Side-chain replacements in a minibinder against ribosomal protein uS15

The target is the bacterial small ribosomal subunit protein uS15.

Target sequence: MKRTNTGSEEFQINTLTEKINRLVGHFSFNKKDFHSKRGFLKMVSQRKKKLEYLKRKDFNKYLSIVDDLKTRK

Starting minibinder sequence: PELTAPLSADSAARLLEFLMRLQARNDAGEHAGEERHMQLRIGASADEVVVHVEEPAHSEAEVAAFIREERERDRREREALQ

Predicted complex (target, then binder):
């Protein structure tokens, strides 16, 4: 049986996006935190991989998510 | 001196590791105690980050060359996926 609480790549991408945005603010205050910068970059890379997977699996949903991300900063 | 560039997340991670290696070299040699700063922010696309680096003058050219190579790699990879 499925153990994933959503089973949706969209939910996981949105969750990563929230974490990424929260960490960006933190980095702006803590310029010497190389380990946090590494974790931030890993999350951005993870989100890219999930988006690439979604692009292959459901292109219309991929486009919707990418468009939504462009309007958020 | 300041360097600012958009990079993919993977390229930014490679730059971060390169800067850590440079910092270790500085700490072991004649440049101990010199400060280096790096800030990251989200770029225009989901995979893009904008890197802002304050780099000591003696290594600025080396870091700028690294960034230039990574930007070229990003461009080639983006074109290959088109």
């Amino acid at each position: 049986m499925k153990r994933t609480n959503t089973g949706s790549e969209e939910f996981q991408i949105n969750t990563l996006t929230e974490k990424i945005n929260r960490l960006v603010g933190h980095f702006s205050f803590n310029k010497k935190d190389f380990h946090s910068k590494r974790g931030f970059l890993k999350m951005v890379s993870q989100r890219k991989k999930k988006l690439e997977y979604l692009k292959r699996k459901d292109f219309n949903k991929y486009l919707s998510i990418v468009d939504d991300l462009k309007t958020r900063k | 001196p300041e360097l600012t560039a958009p990079l993919s997340a993977d390229s930014a991670a490679r730059l971060l590791e390169f800067l850590m290696r440079l910092q270790a070299r500085n700490d072991a040699g004649e440049h101990a105690g010199e400060e280096r700063h790096m800030q990251l922010r989200i770029g225009a696309s989901a995979d893009e980050v904008v890197v802002h680096v304050e780099e000591p003058a003696h290594s600025e050219a080396e870091v700028a060359a690294f960034i230039r190579e990574e930007r070229e790699r990003d461009r080639r990879e983006r074109e290959a996926l088109q």

All structures and changes in binding described here are computed predictions, not laboratory measurements.

The first mutant puts L40D into the starting design, which serves as the template until a mutant outranks it. L40, on the binder's second strand, rests against target F27, K37, F40 and L41. The L40D variant is predicted to be a far weaker binder than the template. It has no reliable placement on the target, so its new contacts are unknown. The likely cost is stripping water from a charged aspartate to set it among mostly nonpolar side chains.

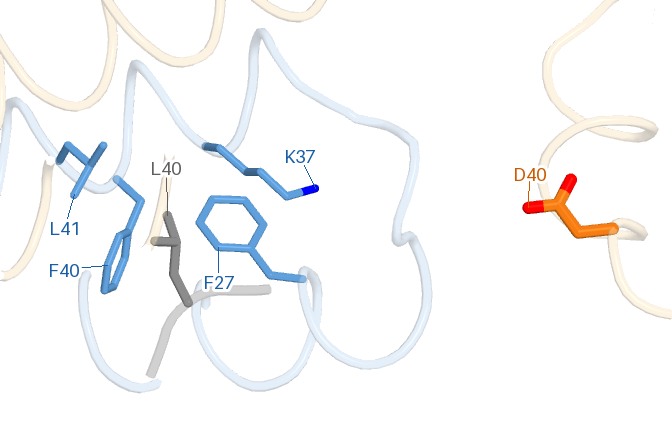
L40D laid onto the template's pose, with the old side chain in gray, the new one in orange and target F27, K37, F40 and L41 in blue. Here and below, any dashes link polar atoms that lie close in one sampled model; the text follows the consensus of the predictions, so the two can differ.

L16W enlarges a leucine on the binder's first helix that touches target F34, K37 and R38. With L16W, the binder is expected to hold the target less avidly. The modelled complex is too uncertain to show where the tryptophan goes, but its rigid double ring may be too large for the space that leucine fills.

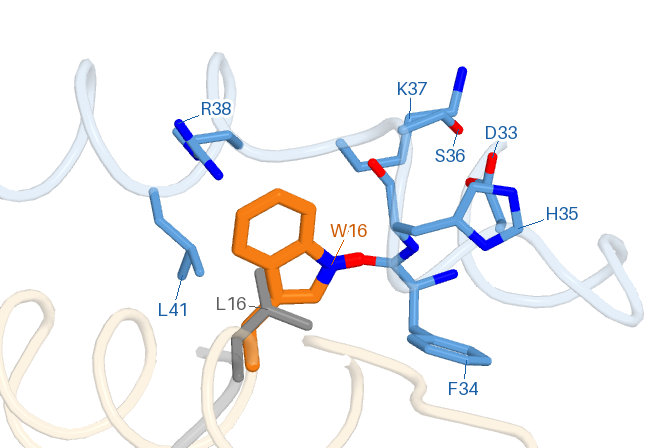
L16W with the target's D33 to R38 stretch and L41.

A12L, on the same helix, replaces an alanine that lies against target L41. The prediction places A12L below the template, with no dependable binding pose. Alanine already reaches the target here, so a longer side chain may push the helix away instead of adding useful contact.

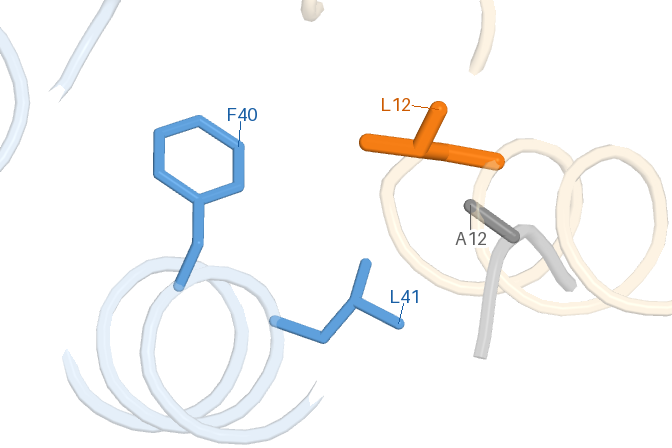
A12L beside target F40 and L41.

L16A trims the binder leucine that meets target F34, K37 and R38 to a methyl group. The computed call for L16A is a loss of binding. No trustworthy arrangement emerges, though alanine probably falls short of the phenylalanine ring and the hydrocarbon stems of the lysine and arginine.

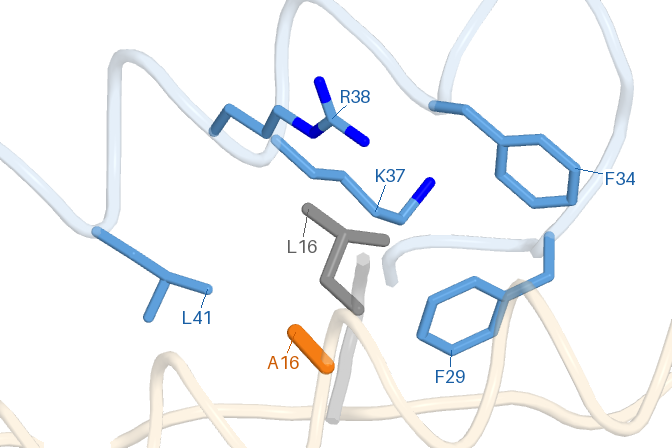
L16A among target F34, K37, R38 and L41.

L16P puts proline at that same helical position facing target F34, K37 and R38. Taken on its own, L16P appears in the prediction to disfavor binding, and its contacts cannot be assigned. Proline lacks the backbone amide hydrogen that a helix uses for hydrogen bonding, so it may distort the helix as well as giving up leucine's reach.

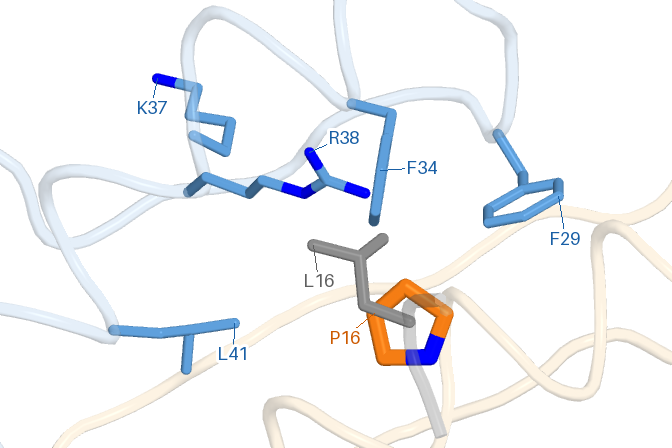
L16P with target F34, K37, R38 and L41.

Q39R changes a glutamine on the binder's second strand that only grazes target S28. With Q39R installed, the design is predicted to be an inferior binder, and its position on the target is unresolved. So slight an original contact does not explain the result, although repulsion from the target's nearby K31 and K37 is one possibility.

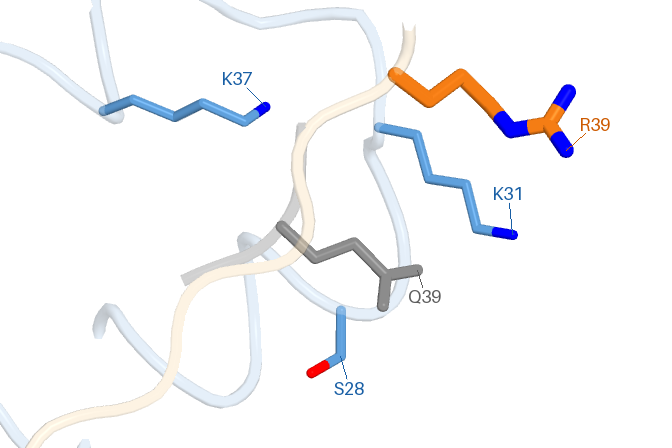
Q39R overlaid on the template's pose, near target S28, K31 and K37.

L16F offers an aromatic ring in place of the binder leucine that contacts target F34, K37 and R38. The L16F variant is modelled as a weaker binder than the template, without a settled pose. Phenylalanine is hydrophobic too, which suggests that this site depends on leucine's branched shape as well as its oily character.

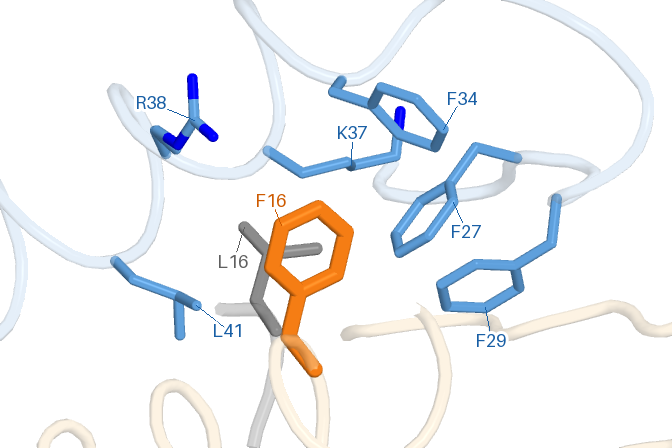
L16F near target F27, F34, K37, R38 and L41.

L40T places threonine where the binder's second strand meets target F27, K37, F40 and L41. With L40T, the binder is predicted to engage the target less avidly. Its new contacts remain uncertain. Threonine generally suits a strand, but it is shorter and more polar than leucine and probably covers this nonpolar patch poorly.

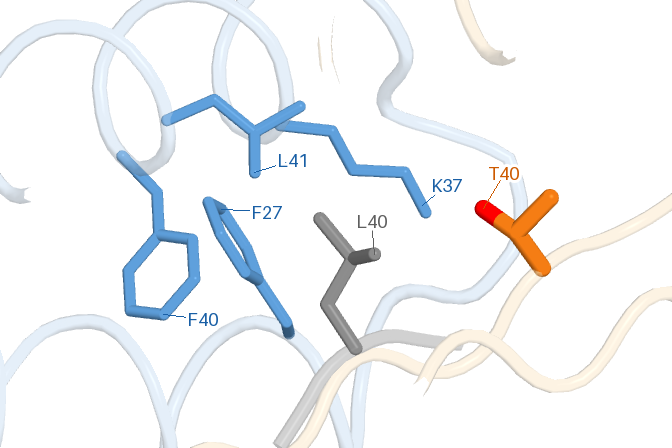
L40T superimposed on the template's pose, with target F27, K37, F40 and L41.

D47A removes the carboxylate from a binder loop residue that leans on target K48 and forms a salt bridge with it. Computation ranks D47A below the template and yields no convincing complex. Alanine cannot pair with the lysine's positive charge, so the missing salt bridge is the simplest explanation.

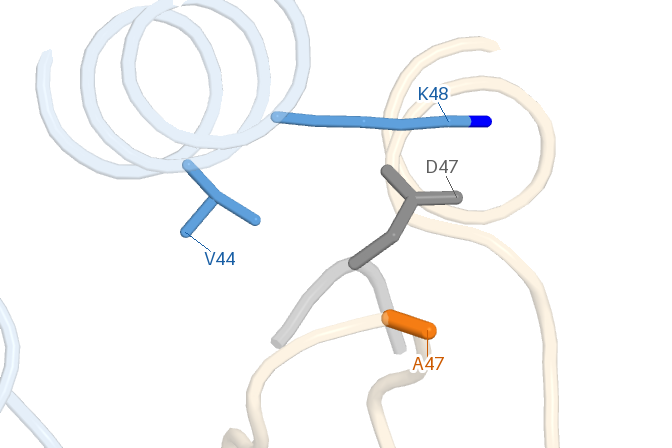
D47A beside target V44 and K48.

M20Q replaces a methionine on the binder's first helix that sits against target F34. The predicted verdict on M20Q is a loss, and the mutant cannot be placed with confidence. Glutamine is about as long as methionine, but its polar amide is likely a poorer partner for an aromatic ring than the thioether is.

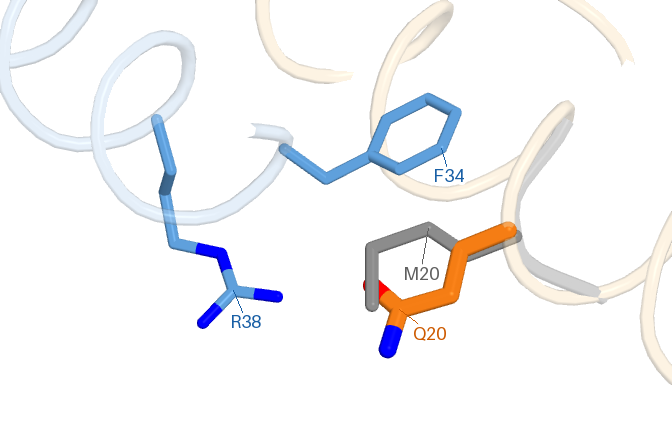
M20Q laid onto the template's pose, next to target F34 and R38.

E17Y exchanges a glutamate on the binder's first helix, salt-bridged to target R38, for tyrosine. By itself, E17Y is computed to disfavor binding. There is no firm pose to inspect. A tyrosine ring can stack against arginine, but here that presumably fails to make up for the lost charge pair.

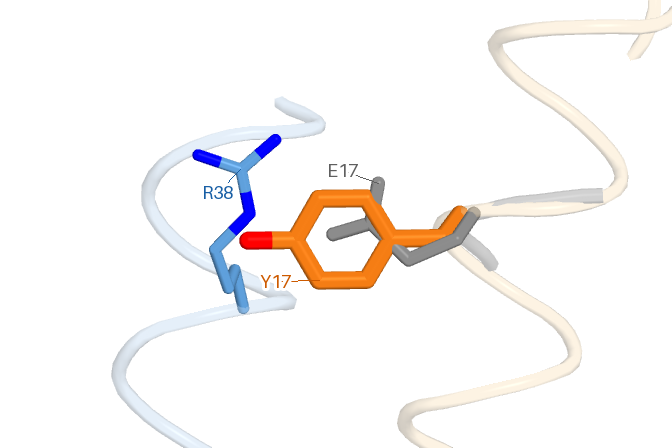
E17Y overlaid on the template's pose, with target R38.

L40N brings a neutral amide to the binder strand position surrounded by target F27, K37, F40 and L41. With L40N installed, the design is expected to be a far inferior binder, and its docking is uncertain. Since asparagine, like aspartate, does great harm, polarity seems sufficient to spoil this site even without a charge. Threonine may suffer less because it keeps a methyl group and favors strands.

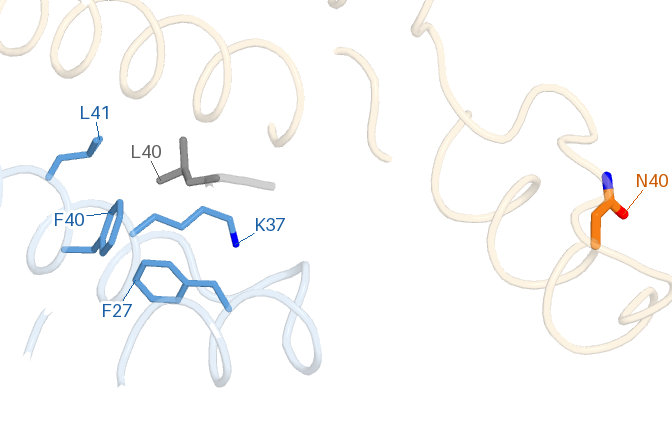
L40N set on the template's pose, among target F27, K37, F40 and L41.

L16R substitutes arginine for the binder leucine lying against target F34, K37 and R38. The L16R variant is predicted to bind far more weakly than the template. No reliable contacts can be read from it. The drop exceeds those of the uncharged replacements here, plausibly because it both disrupts the packing and brings a positive charge up to the target's lysine and arginine.

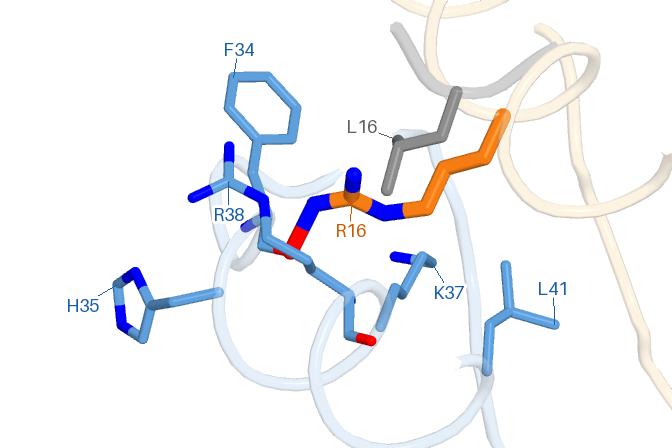
L16R with target F34, H35, K37, R38 and L41.

A9W puts tryptophan on the binder's first helix, where alanine touches target V44 and S45. With A9W, the modelling suggests, the binder holds the target less avidly. The complex is poorly defined, but the broad indole ring may not fit between the binder's helix and the target's.

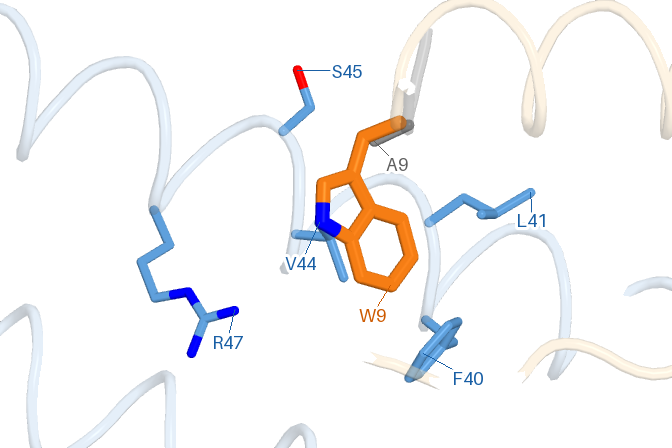
A9W superimposed on the template's pose, near target L41, V44, S45 and R47.

L16S sets a small hydroxyl-bearing side chain at the binder position facing target F34, K37 and R38. The calculation puts L16S below the template and leaves its pose in doubt. Serine likely supplies too little nonpolar surface, in keeping with a site where smaller, larger and charged side chains all trail leucine.

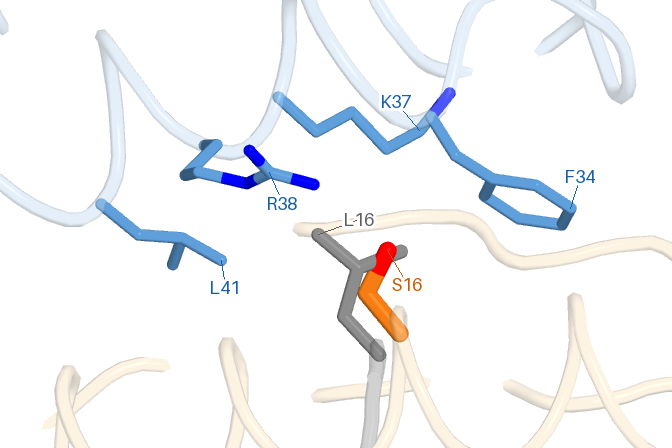
L16S beside target F34, K37, R38 and L41.

A46Q lengthens a binder loop residue whose contact with target R47 is a backbone hydrogen bond. The computed call for A46Q is essentially no change in binding, so the starting design remains the template. The glutamine keeps the hydrogen bond and also reaches target L51 and L69. These added contacts bring no evident benefit, perhaps because ordering a flexible polar side chain against leucines costs about as much as it returns.

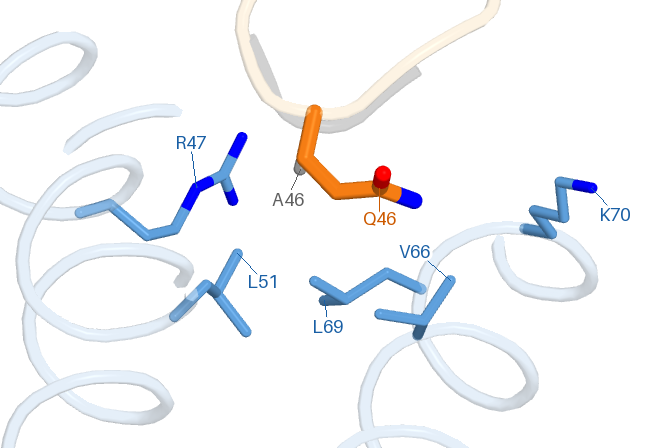
A46Q with target R47, L51 and L69.

A9I gives the binder's first helix a branched hydrophobic side chain where alanine meets target V44 and S45. Taken on its own, A9I is predicted to favor binding, and this mutant becomes the template. I9 retains both contacts and extends to target K48. Elsewhere, binder I42 now touches target R47, and binder A46 trades its backbone hydrogen bond to R47 for contact with target K48 and L51, while binder V49 loses touch with target V44. Isoleucine probably fills space that alanine leaves open without the bulk of tryptophan, though the neighboring adjustments may contribute.

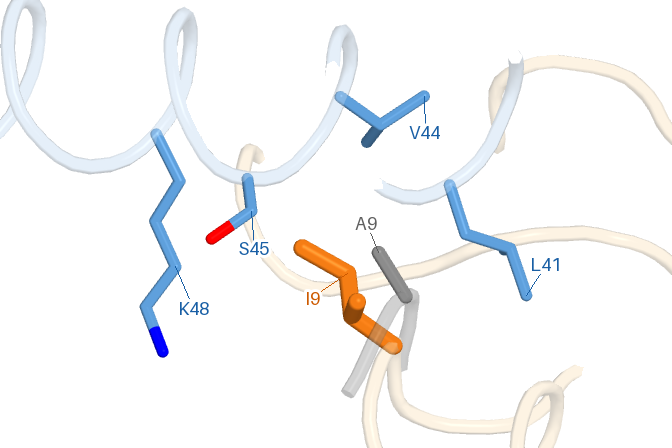
A9I among target L41, V44, S45 and K48.

I42P, added to the template carrying A9I, alters a residue on the binder's second strand that lies against target I20 and R47. With I42P installed, the design is expected to be a superior binder, and the replacement is kept. P42 still touches target I20 and meets F40 in place of R47. The binder shifts on the target, and its A46 parts from target L51. Proline often disrupts strands, but here its compact ring may stiffen the backbone and seat it against nonpolar surface. Because the pose moves, the gain cannot be pinned on a single contact.

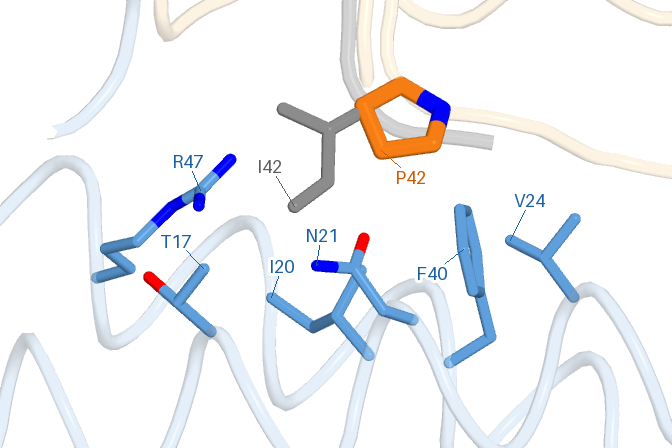
I42P near target I20, V24, F40 and R47.

H37N, made in the template carrying A9I and I42P, replaces a histidine on the binder's second strand that touches target K31. The H37N variant is predicted to be a stronger binder than the template and takes its place. N37 stays in contact with target K31, and E35, in a nearby binder loop, gains a salt bridge to that lysine. The benefit may therefore be indirect, with the smaller asparagine leaving room for the charges to pair.

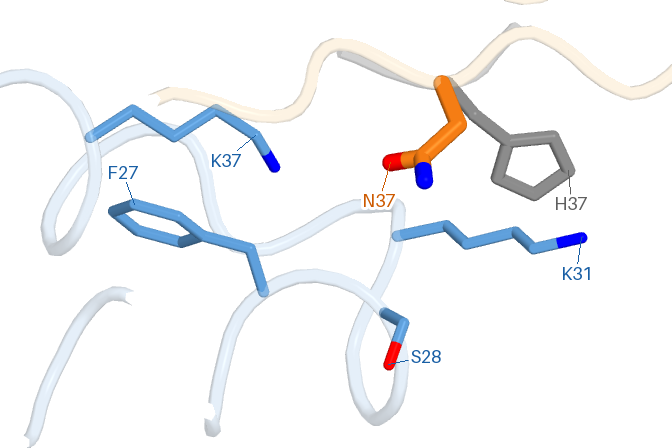
H37N with target F27, S28, K31 and K37.

The best design overall combines A9I, I42P and H37N. It ranks far above the starting design in predicted binding, and its interface is modelled with confidence.

Final sequence: PELTAPLSIDSAARLLEFLMRLQARNDAGEHAGEERNMQLRPGASADEVVVHVEEPAHSEAEVAAFIREERERDRREREALQ

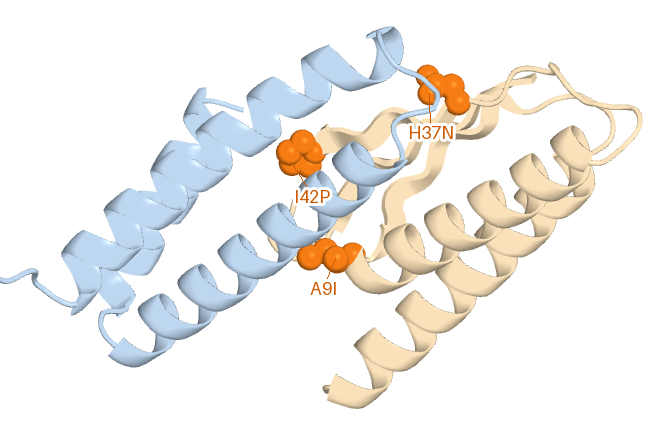
The whole final complex, with the target in pale blue, the binder in pale orange and the side chains changed by A9I, H37N and I42P as orange spheres.

Against this target, the predictions favor a binder that covers a largely helical surface with closely fitted nonpolar side chains. Two binder leucines are central: L40 against target F27, K37, F40 and L41, and L16 against target F34, K37 and R38. Leucine outranks every alternative tried at both. Around them, the preferred binder residues are methionine at 20 against target F34, a small alanine at 12 against target L41, isoleucine at 9 against target V44, S45 and K48, and proline at 42 against target I20 and F40.

The predictions also favor acidic partners for the target's basic side chains, pairing binder E17 with target R38, binder D47 with target K48, and binder E35 with target K31, the last appearing with asparagine at binder position 37. They disfavor removing the acid at binder position 17 or 47, tryptophan at 9, leucine at 12, glutamine at 20, arginine at 39, and small, aromatic or proline residues at 16. The largest predicted losses, and so the replacements most to avoid, come from aspartate or asparagine at 40 and arginine at 16.